The target is a KTSC domain-containing protein from Bacteria, and the sequence below may be only one domain of it. The binder is a nanobody, a single antibody domain that reaches its target mainly through three variable loops, CDR1 to CDR3. Every structure and every change in binding described here is computed; none is measured.

Target sequence: MKEIESYKLGKVQVTISETEKENKLLVECFDGEYKSDFMVSKYEYENYRRLMNQRITRAFSGESDGD

Starting binder sequence: QVQLQESGGGLVQAGGSLRLSCTTSGLTSGDYIVSWFRQAPGEEREFVGAILVEDGIIDYADSVKGRFTISRDNAKNTFYLQMNSLKTEDTAVYYCAALELGSEDSDDDNLYWGQGTQVTVSS

A model of the two together, with the target as the first chain:
């Protein structure tokens, strides 16, 4: 897989890579203790980055029932 | 299958308010992003705001933040765009869209669009 972007959200290292599926990207997240990865469409990556990042931040903060 | 229908567009004076509705059918208990976009004549489609349906996380374009509010009627599968303090530059056709957040097995984006509703803001 070819990495296209890498950045931090707080403690969470986020790495985004191309996949064998033309319209899908792999998002890999690691905070030093827990890993999570998931696929997103290129459309989501291009148009909904702030929402994607907010979802990642929430998943690693432990806020599952706070609202 | 997912279907979307916008309503509530019309003519309003600058400084006024208008509420758009996006009535949905076929949305399951899965993950979706429901969004509002707009397009003025001769311009490209512009993001207005979106809600991550399962999580309730909402994002707005900077140009509308503080003036527009997205909400949902859970019982009716209807999403609203409340537009306050309208400006002439808000004049556009407004579209709702649903992006199905796919499984790893999806081959294509599952993106569904409504037909659009005209909003015209007069000075």
């Amino acid at each position: 897989m070819k990495e296209i972007e890498s950045y931090k959200l707080g403690k969470v290292q986020v790495t985004i890579s191309e996949t064998e599926k033309e319209n899908k990207l792999l998002v890999e997240c690691f905070d030093g203790e827990y890993k999570s990865d998931f696929m997103v469409s290129k459309y989501e990556y291009e148009n909904y980055r702030r929402l994607m990042n907010q979802r990642i931040t929430r998943a690693f903060s432990g806020e599952s029932d706070g609202d | 299958q997912v279907q979307l229908q916008e309503s509530g567009g019309g003519l309003v004076q600058a400084g006024g308010s208008l509420r758009l509705s996006c009535t949905t059918s076929g949305l399951t208990s899965g993950d979706y992003i429901v969004s509002w976009f707009r397009q003025a004549p001769g311009e490209e489609r512009e993001f207005v705001g979106a809600i991550l349906v399962e999580d309730g996380i909402i994002d707005y374009a900077d140009s509308v933040k503080g003036r527009f509010t997205i909400s949902r009627d859970n019982a009716k599968n209807t999403f609203y765009l409340q537009m306050n303090s309208l400006k002439t530059e808000d004049t556009a056709v407004y579209y709702c869209a649903a992006l199905e957040l796919g499984s790893e097995d999806s081959d294509d984006d599952n993106l569904y669009w409504g037909q659009g509703t005209q909003v015209t803001v007069s000075s």

Residues are numbered sequentially along each chain as shown. The target site combines helix residues, from Tyr43 to Arg58, with strand residues Lys24, Met39 and Ser41 and a nearby loop, Thr19 to Asn23. Its character is mixed: Tyr48 and Leu51 offer aromatic and greasy surface, Arg50, Arg55 and Arg58 bring positive charge, and Glu44 adds a negative one. In the starting model, binder residues from all three loops and the framework surround target Tyr48, while binder Asp59 and Asp62 pair with target Arg50.

Each step tests one or more swaps in the parent sequence, meaning the best design so far.

## Step 1: Leu101Thr

Binder Leu101, in CDR3, only grazes target Glu44 and Arg55. What happens when a smaller, more polar threonine replaces it?

Prediction: The modelled interface is essentially unchanged, and the parent sequence stays. Thr101 still grazes Glu44 but no longer reaches Arg55. Since the leucine contributes little contact, its loss probably costs little.

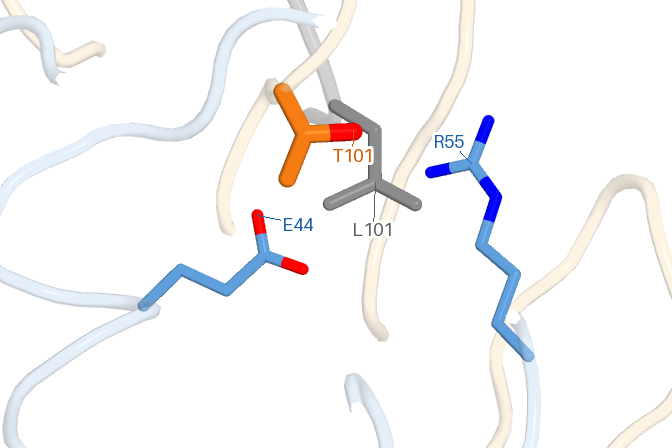
Leu101Thr close-up, with the old side chain in gray, the new one in orange and target residues Glu44 and Arg55 in blue. Only one of the repeated predictions is pictured each time, with dashes for its possible hydrogen bonds; the text goes by what most predictions agree on, which may be fewer bonds.

## Step 2: Leu99Val and Asp109Glu

Two CDR3 residues change together. Leu99 lies against target Tyr43, Glu44 and Tyr48; Asp109 hydrogen-bonds to target Ser41. Can a shorter greasy residue and a longer acid take over?

Prediction: Predicted affinity falls, so neither swap is kept. The model does not place either new side chain reliably, leaving no new contacts to interpret. Valine is smaller than leucine and may fill the space by Tyr43 and Tyr48 less well, but the two swaps cannot be separated.

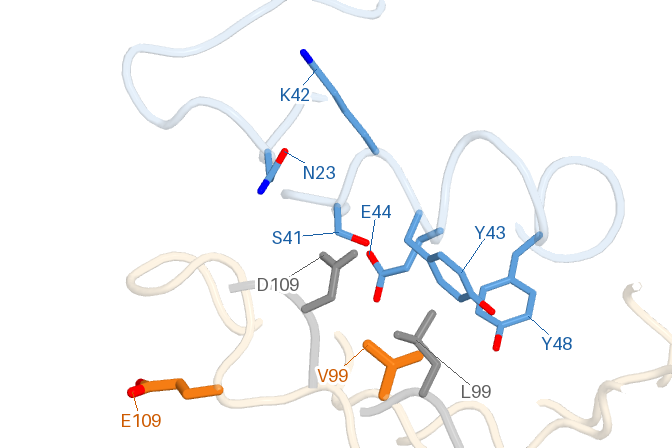
Leu99Val and Asp109Glu beside target residues Asn23, Ser41, Lys42, Tyr43, Glu44 and Tyr48.

## Step 3: Leu52Gln and Gly102Tyr

Leu52, in CDR2, rests on target Arg55. Gly102, in CDR3, has no steady contact with the target. What do a polar side chain at 52 and a large aromatic one at 102 do?

Prediction: Predicted binding comes out about level, and the parent sequence is retained. Gln52 keeps the contact with Arg55 and adds a hydrogen bond to it, while Tyr102 covers target Lys24 and Met39. However, the backbone hydrogen bonds from binder Glu104 and Asp105 to target Lys21 disappear. These gains and losses may offset each other.

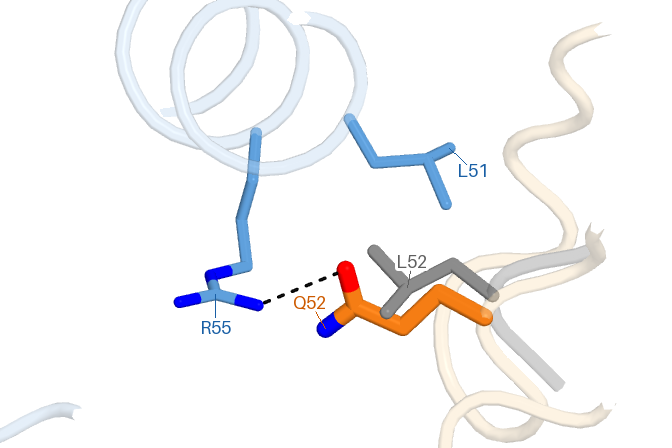
Leu52Gln beside target residues Leu51 and Arg55.

## Step 4: Asp59Arg and Leu101Ile

Asp59, in CDR2, forms a salt bridge with target Arg50 and also touches Leu51. Leu101 still only brushes Glu44 and Arg55. What if the acid becomes a base while Leu101 becomes isoleucine?

Prediction: The modelled interface deteriorates sharply, and both swaps are dropped. Neither new residue settles into a dependable position. Arginine at 59 would bring positive charge towards a positive target residue, a likely source of trouble, though the pair was tested only together.

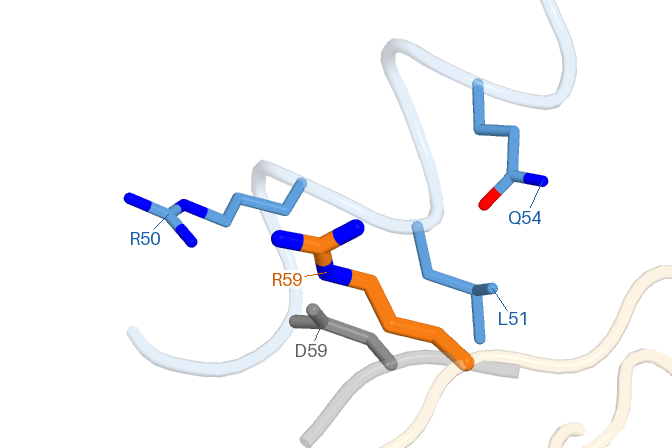
Asp59Arg beside target residues Arg50, Leu51 and Gln54.

## Step 5: Asp59Glu

The same binder position changes alone, with Asp59 still paired to target Arg50 and touching Leu51. Glutamate keeps the negative charge but is longer. Is the charge enough?

Prediction: This swap is predicted to weaken binding, and aspartate remains. The model gives no trustworthy placement for Glu59. Because the charge is unchanged, the extra length is the likelier problem.

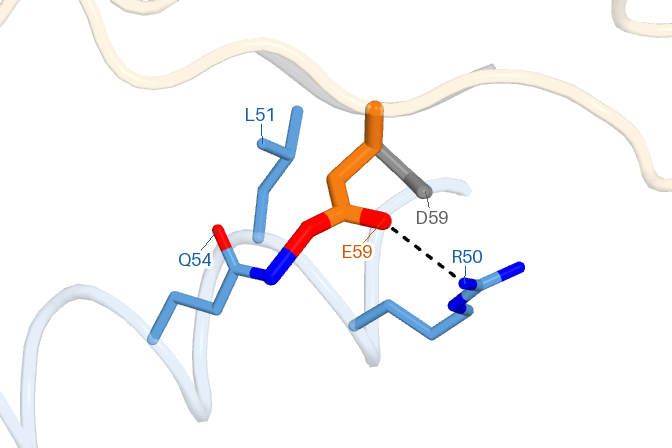
Asp59Glu beside target residues Arg50, Leu51 and Gln54.

## Step 6: Leu99Tyr and Asp108Glu

Leu99 again faces target Tyr43, Glu44 and Tyr48, while Asp108, also in CDR3, just grazes target Lys24. How does the interface respond to a larger, aromatic residue at 99 and a longer acid at 108?

Prediction: Predicted binding is stronger, and both swaps enter the parent sequence. Tyr99 keeps its contacts with Tyr43 and Tyr48 and gains a hydrogen bond to Ser41; Glu108 has no steady contact. Elsewhere, binder Leu52 now also reaches Leu51 and Leu101 leans on Glu44, though Glu104 loses its backbone hydrogen bond to Lys21. Tyrosine's mix of aromatic surface and polar group may suit this spot, but Asp108Glu could contribute too.

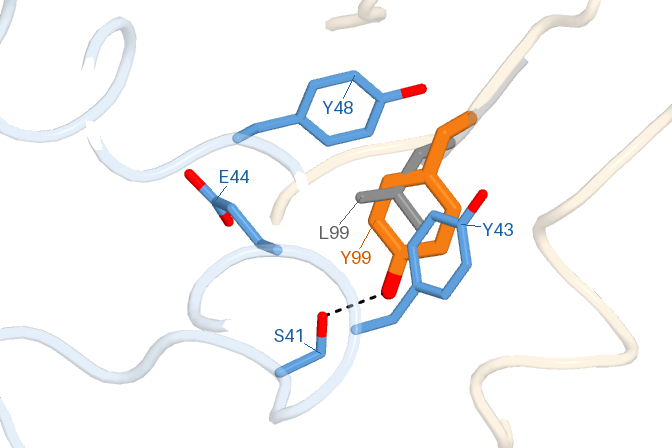
Leu99Tyr beside target residues Ser41, Tyr43, Glu44 and Tyr48.

## Step 7: Leu52Phe

In the new parent sequence, Leu52 touches target Leu51 and Arg55. Does a bulkier aromatic side chain improve on it?

Prediction: Predicted affinity falls, and Leu52 is kept. Phe52 has no well-defined position in the model, so the contacts do not explain the loss. Phenylalanine's greater bulk may be hard to accommodate here.

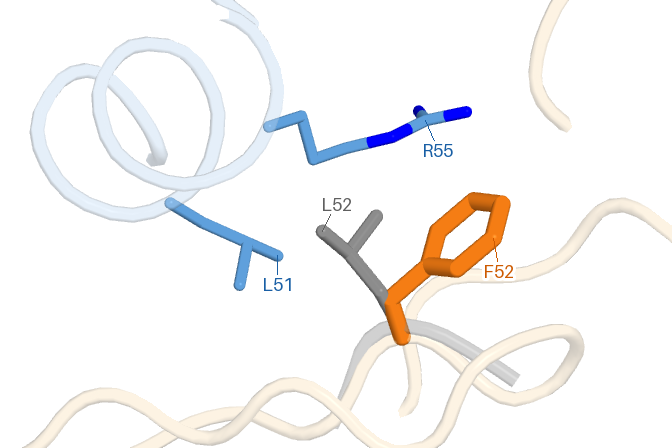
Leu52Phe beside target residues Leu51 and Arg55.

## Step 8: Glu104Ser

Glu104, in CDR3, currently has no steady target contact. Does it matter if this charged residue becomes a small, neutral serine?

Prediction: Predicted binding holds steady, and the parent sequence does not change. Ser104 makes only fleeting contact with target Asn23 and Lys24. With so little contact before or after, a small effect is unsurprising.

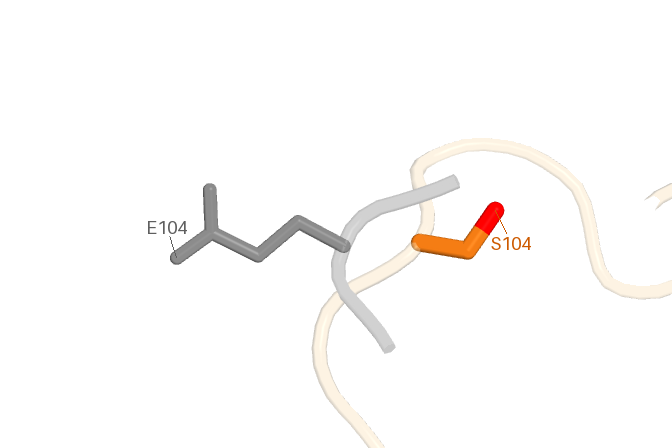
Glu104Ser with the old binder laid onto the new pose; no target residue is close enough to be drawn.

## Step 9: Ser35Ile and Leu52Tyr

Ser35, in CDR1, hydrogen-bonds to target Tyr48 and sits against it. Leu52 touches target Leu51 and Arg55. What follows when both become larger, one greasy and one aromatic?

Prediction: Predicted binding is much weaker, and both swaps are rejected. The model is unsure where either new side chain goes. Isoleucine cannot replace serine's side-chain hydrogen bond, and both swaps add bulk, but their separate effects remain unknown.

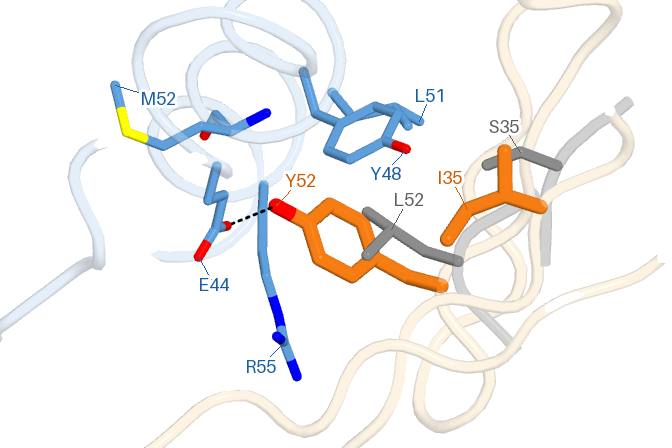
Leu52Tyr and Ser35Ile beside target residues Glu44, Tyr48, Leu51, Met52 and Arg55.

## Step 10: Ala50Ile

Ala50, at the start of CDR2, is a small residue resting against target Tyr48. Would a larger greasy side chain grip that tyrosine better?

Prediction: The swap is predicted to weaken binding severely, so Ala50 stays. No reliable placement emerges for Ile50. Its polarity is similar to alanine's, which makes added size the likely difficulty.

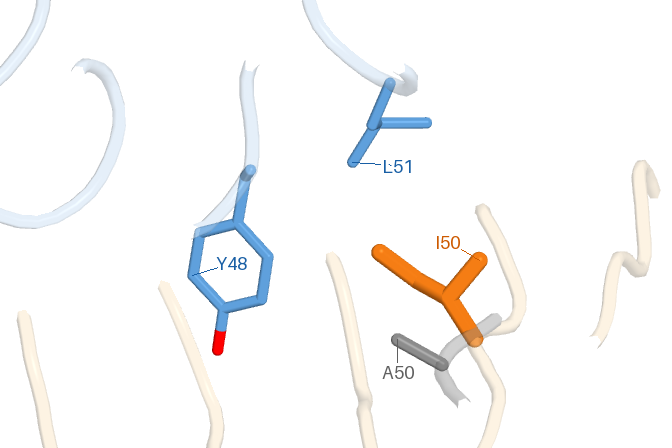
Ala50Ile beside target residues Tyr48 and Leu51.

## Step 11: Ser35Gln

Ser35 still bonds to and touches target Tyr48. Glutamine is also polar but much longer. Can it do the same job?

Prediction: The modelled interface deteriorates, and serine is retained. Gln35 does keep both the hydrogen bond and the contact with Tyr48. Yet binder Phe47 and Ala50 lose their contacts with that tyrosine, and binder Asp62 loses its salt bridge with Arg50. The longer side chain may disturb its neighbours.

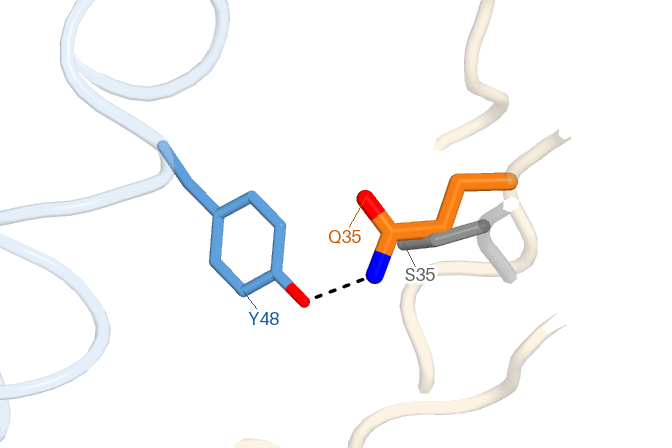
Ser35Gln beside target residue Tyr48.

## Step 12: Asp59Glu and Tyr99Ile

Asp59 pairs with target Arg50 and touches Leu51. Tyr99 hydrogen-bonds to target Ser41 and covers Tyr43 and Tyr48. What if the acid lengthens while the tyrosine becomes isoleucine?

Prediction: Predicted affinity falls steeply, leaving the parent sequence as it is. Neither replacement finds a dependable position. Isoleucine cannot make tyrosine's side-chain hydrogen bond, which may add to the cost already predicted for Asp59Glu alone.

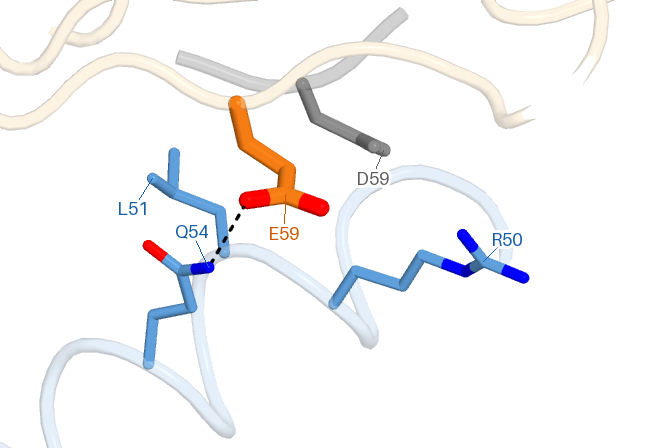
Asp59Glu beside target residues Arg50, Leu51 and Gln54.

## Step 13: Ile57Leu

Ile57, in CDR2, touches target Leu51, Gln54, Arg55 and Arg58. Leucine has the same size and greasy character but a different branching pattern. Does shape alone matter?

Prediction: Predicted affinity rises, and Leu57 joins the parent sequence. It keeps Gln54, Arg55 and Arg58 but gives up Leu51, while the backbone of binder Ile58 gains a hydrogen bond to Gln54. Leucine's shape may fit better, though the contact changes are too modest to settle it.

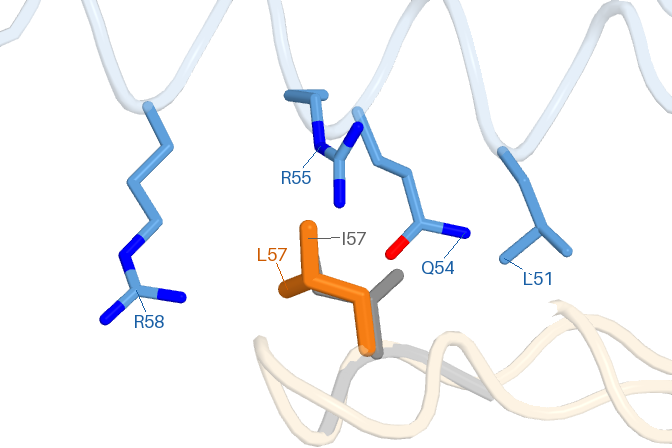
Ile57Leu beside target residues Leu51, Gln54, Arg55 and Arg58.

## Step 14: Tyr99Leu, Leu101Lys, Gly102Ser and Glu104Ser

Four CDR3 residues change at once. Tyr99 bonds to target Ser41 and covers Tyr43 and Tyr48; Leu101 rests on target Glu44; Gly102 and Glu104 lack steady contacts. How does this rewritten stretch compare?

Prediction: Predicted binding is stronger, and all four swaps are carried forward. Leu99 gives up the bond to Ser41 but touches Tyr43, Glu44 and Tyr48. Lys101 forms a salt bridge with Glu44, despite lying near the like-charged Arg55, while Ser102 and Ser104 merely graze Lys24. The new charge pairing is a plausible help, but no single swap can claim the gain.

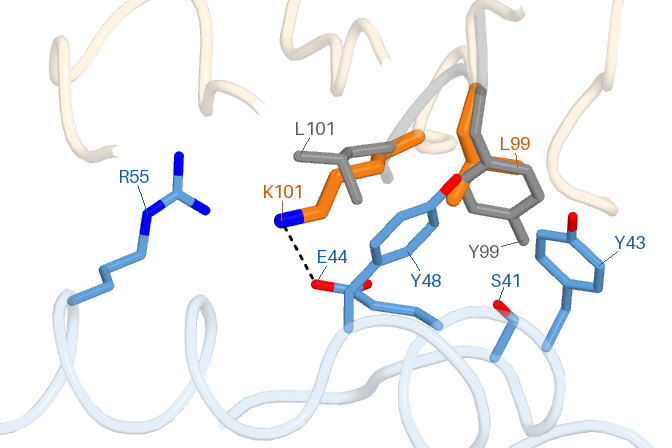
Tyr99Leu and Leu101Lys beside target residues Ser41, Tyr43, Glu44, Tyr48 and Arg55.

## Step 15: Asp55Trp and Ile58Gly

In CDR2, Asp55 forms a salt bridge with target Arg55 and a backbone hydrogen bond to Arg58. Ile58 makes a backbone hydrogen bond to target Gln54. Can a large aromatic residue and a bare glycine replace them?

Prediction: Predicted binding is weaker, and both swaps are set aside. Trp55 covers Arg55, Arg58 and Ala59, and Gly58 keeps its backbone bond, but the links Asp55 made are gone. Losing a negative charge beside arginines may outweigh the added surface, though Ile58Gly may also play a part.

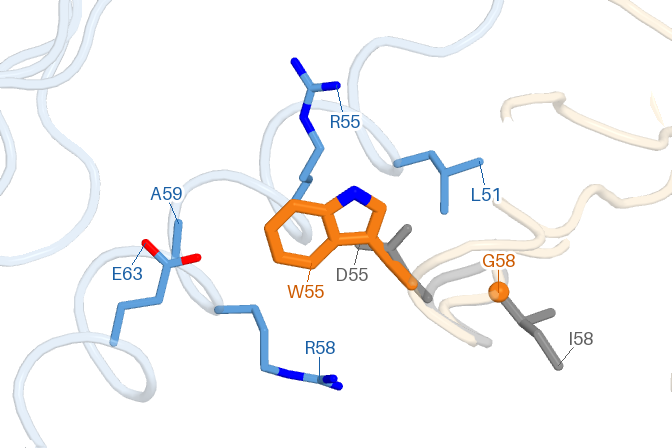
Asp55Trp and Ile58Gly beside target residues Leu51, Arg55, Arg58, Ala59 and Glu63.

## Step 16: Ser35Ala and Asp105Leu

Ser35 bonds to and touches target Tyr48; Asp105, in CDR3, touches target Met39. What happens when the first loses its polar group and the second becomes greasy?

Prediction: The modelled interface improves, and both swaps are adopted. Ala35 loses the hydrogen bond but still touches Tyr48. Leu105 spreads over Thr19, Glu20, Lys21, Lys24 and Met39. That wider contact is a likely contributor, although the swaps are not tested apart.

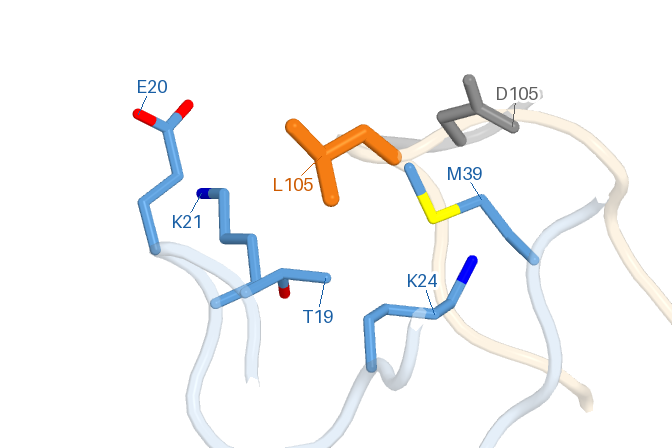
Asp105Leu beside target residues Thr19, Glu20, Lys21, Lys24 and Met39.

## Step 17: Asp55Val

Asp55 now forms salt bridges with both target Arg55 and Arg58, plus its backbone hydrogen bond to Arg58. What does a neutral, greasy valine do in its place?

Prediction: Predicted affinity falls drastically, and aspartate stays. Val55 has no dependable position in the model. Valine carries no charge to pair with the arginines, which probably accounts for much of the loss.

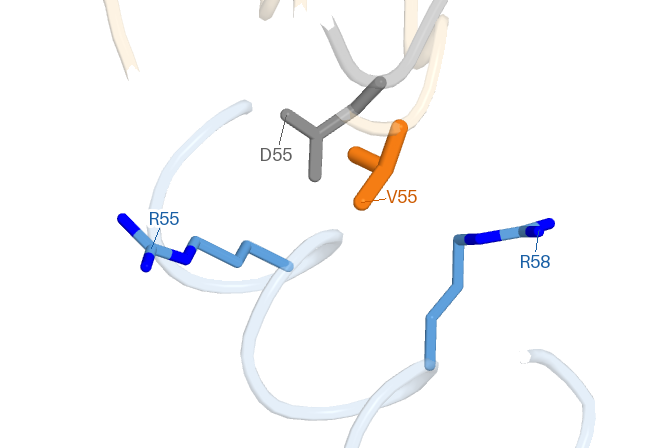
Asp55Val beside target residues Arg55 and Arg58.

## The best design and what this target wants

The parent sequence after step 16 is the overall best, with predicted binding far stronger than the starting design's.

Final binder sequence: QVQLQESGGGLVQAGGSLRLSCTTSGLTSGDYIVAWFRQAPGEEREFVGAILVEDGLIDYADSVKGRFTISRDNAKNTFYLQMNSLKTEDTAVYYCAALEKSSSLSDEDNLYWGQGTQVTVSS

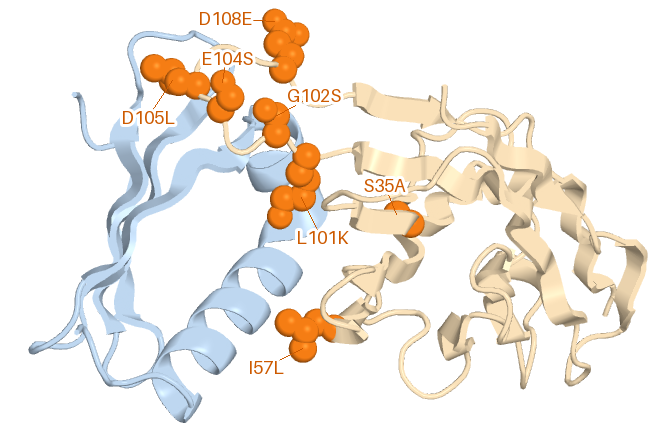
The whole final complex, with the target in pale blue, the binder in pale orange and side chains that differ from the start as orange spheres.

The predictions favor small residues where the binder surrounds target Tyr48. Alanine suits position 50, and position 35 appears to want serine or alanine; longer glutamine weakens predicted binding even while keeping its hydrogen bond.

Facing the target's arginines, the predictions favor aspartate at 55 and 59. Position 59 seems to need the short acid, since glutamate alone does worse. At 55, both neutral replacements lose, although tryptophan was tested alongside another swap.

Greasy contacts also matter. Leucine is favored at 57 and remains the safest choice at 52, where phenylalanine alone weakens predicted binding. At 99, leucine and tyrosine both appear in improved designs, while valine and isoleucine appear only in weaker ones, always with a second swap.

Along CDR3, lysine at 101 can pair with target Glu44, and leucine at 105 can cover the surface around Lys21 and Met39. Both arrive with other swaps, so their individual value is likely but unproven. Position 104 tolerates serine with little predicted effect.

What to avoid, on these predictions, is extra bulk around Tyr48 and the loss of a well-placed acid beside the arginines.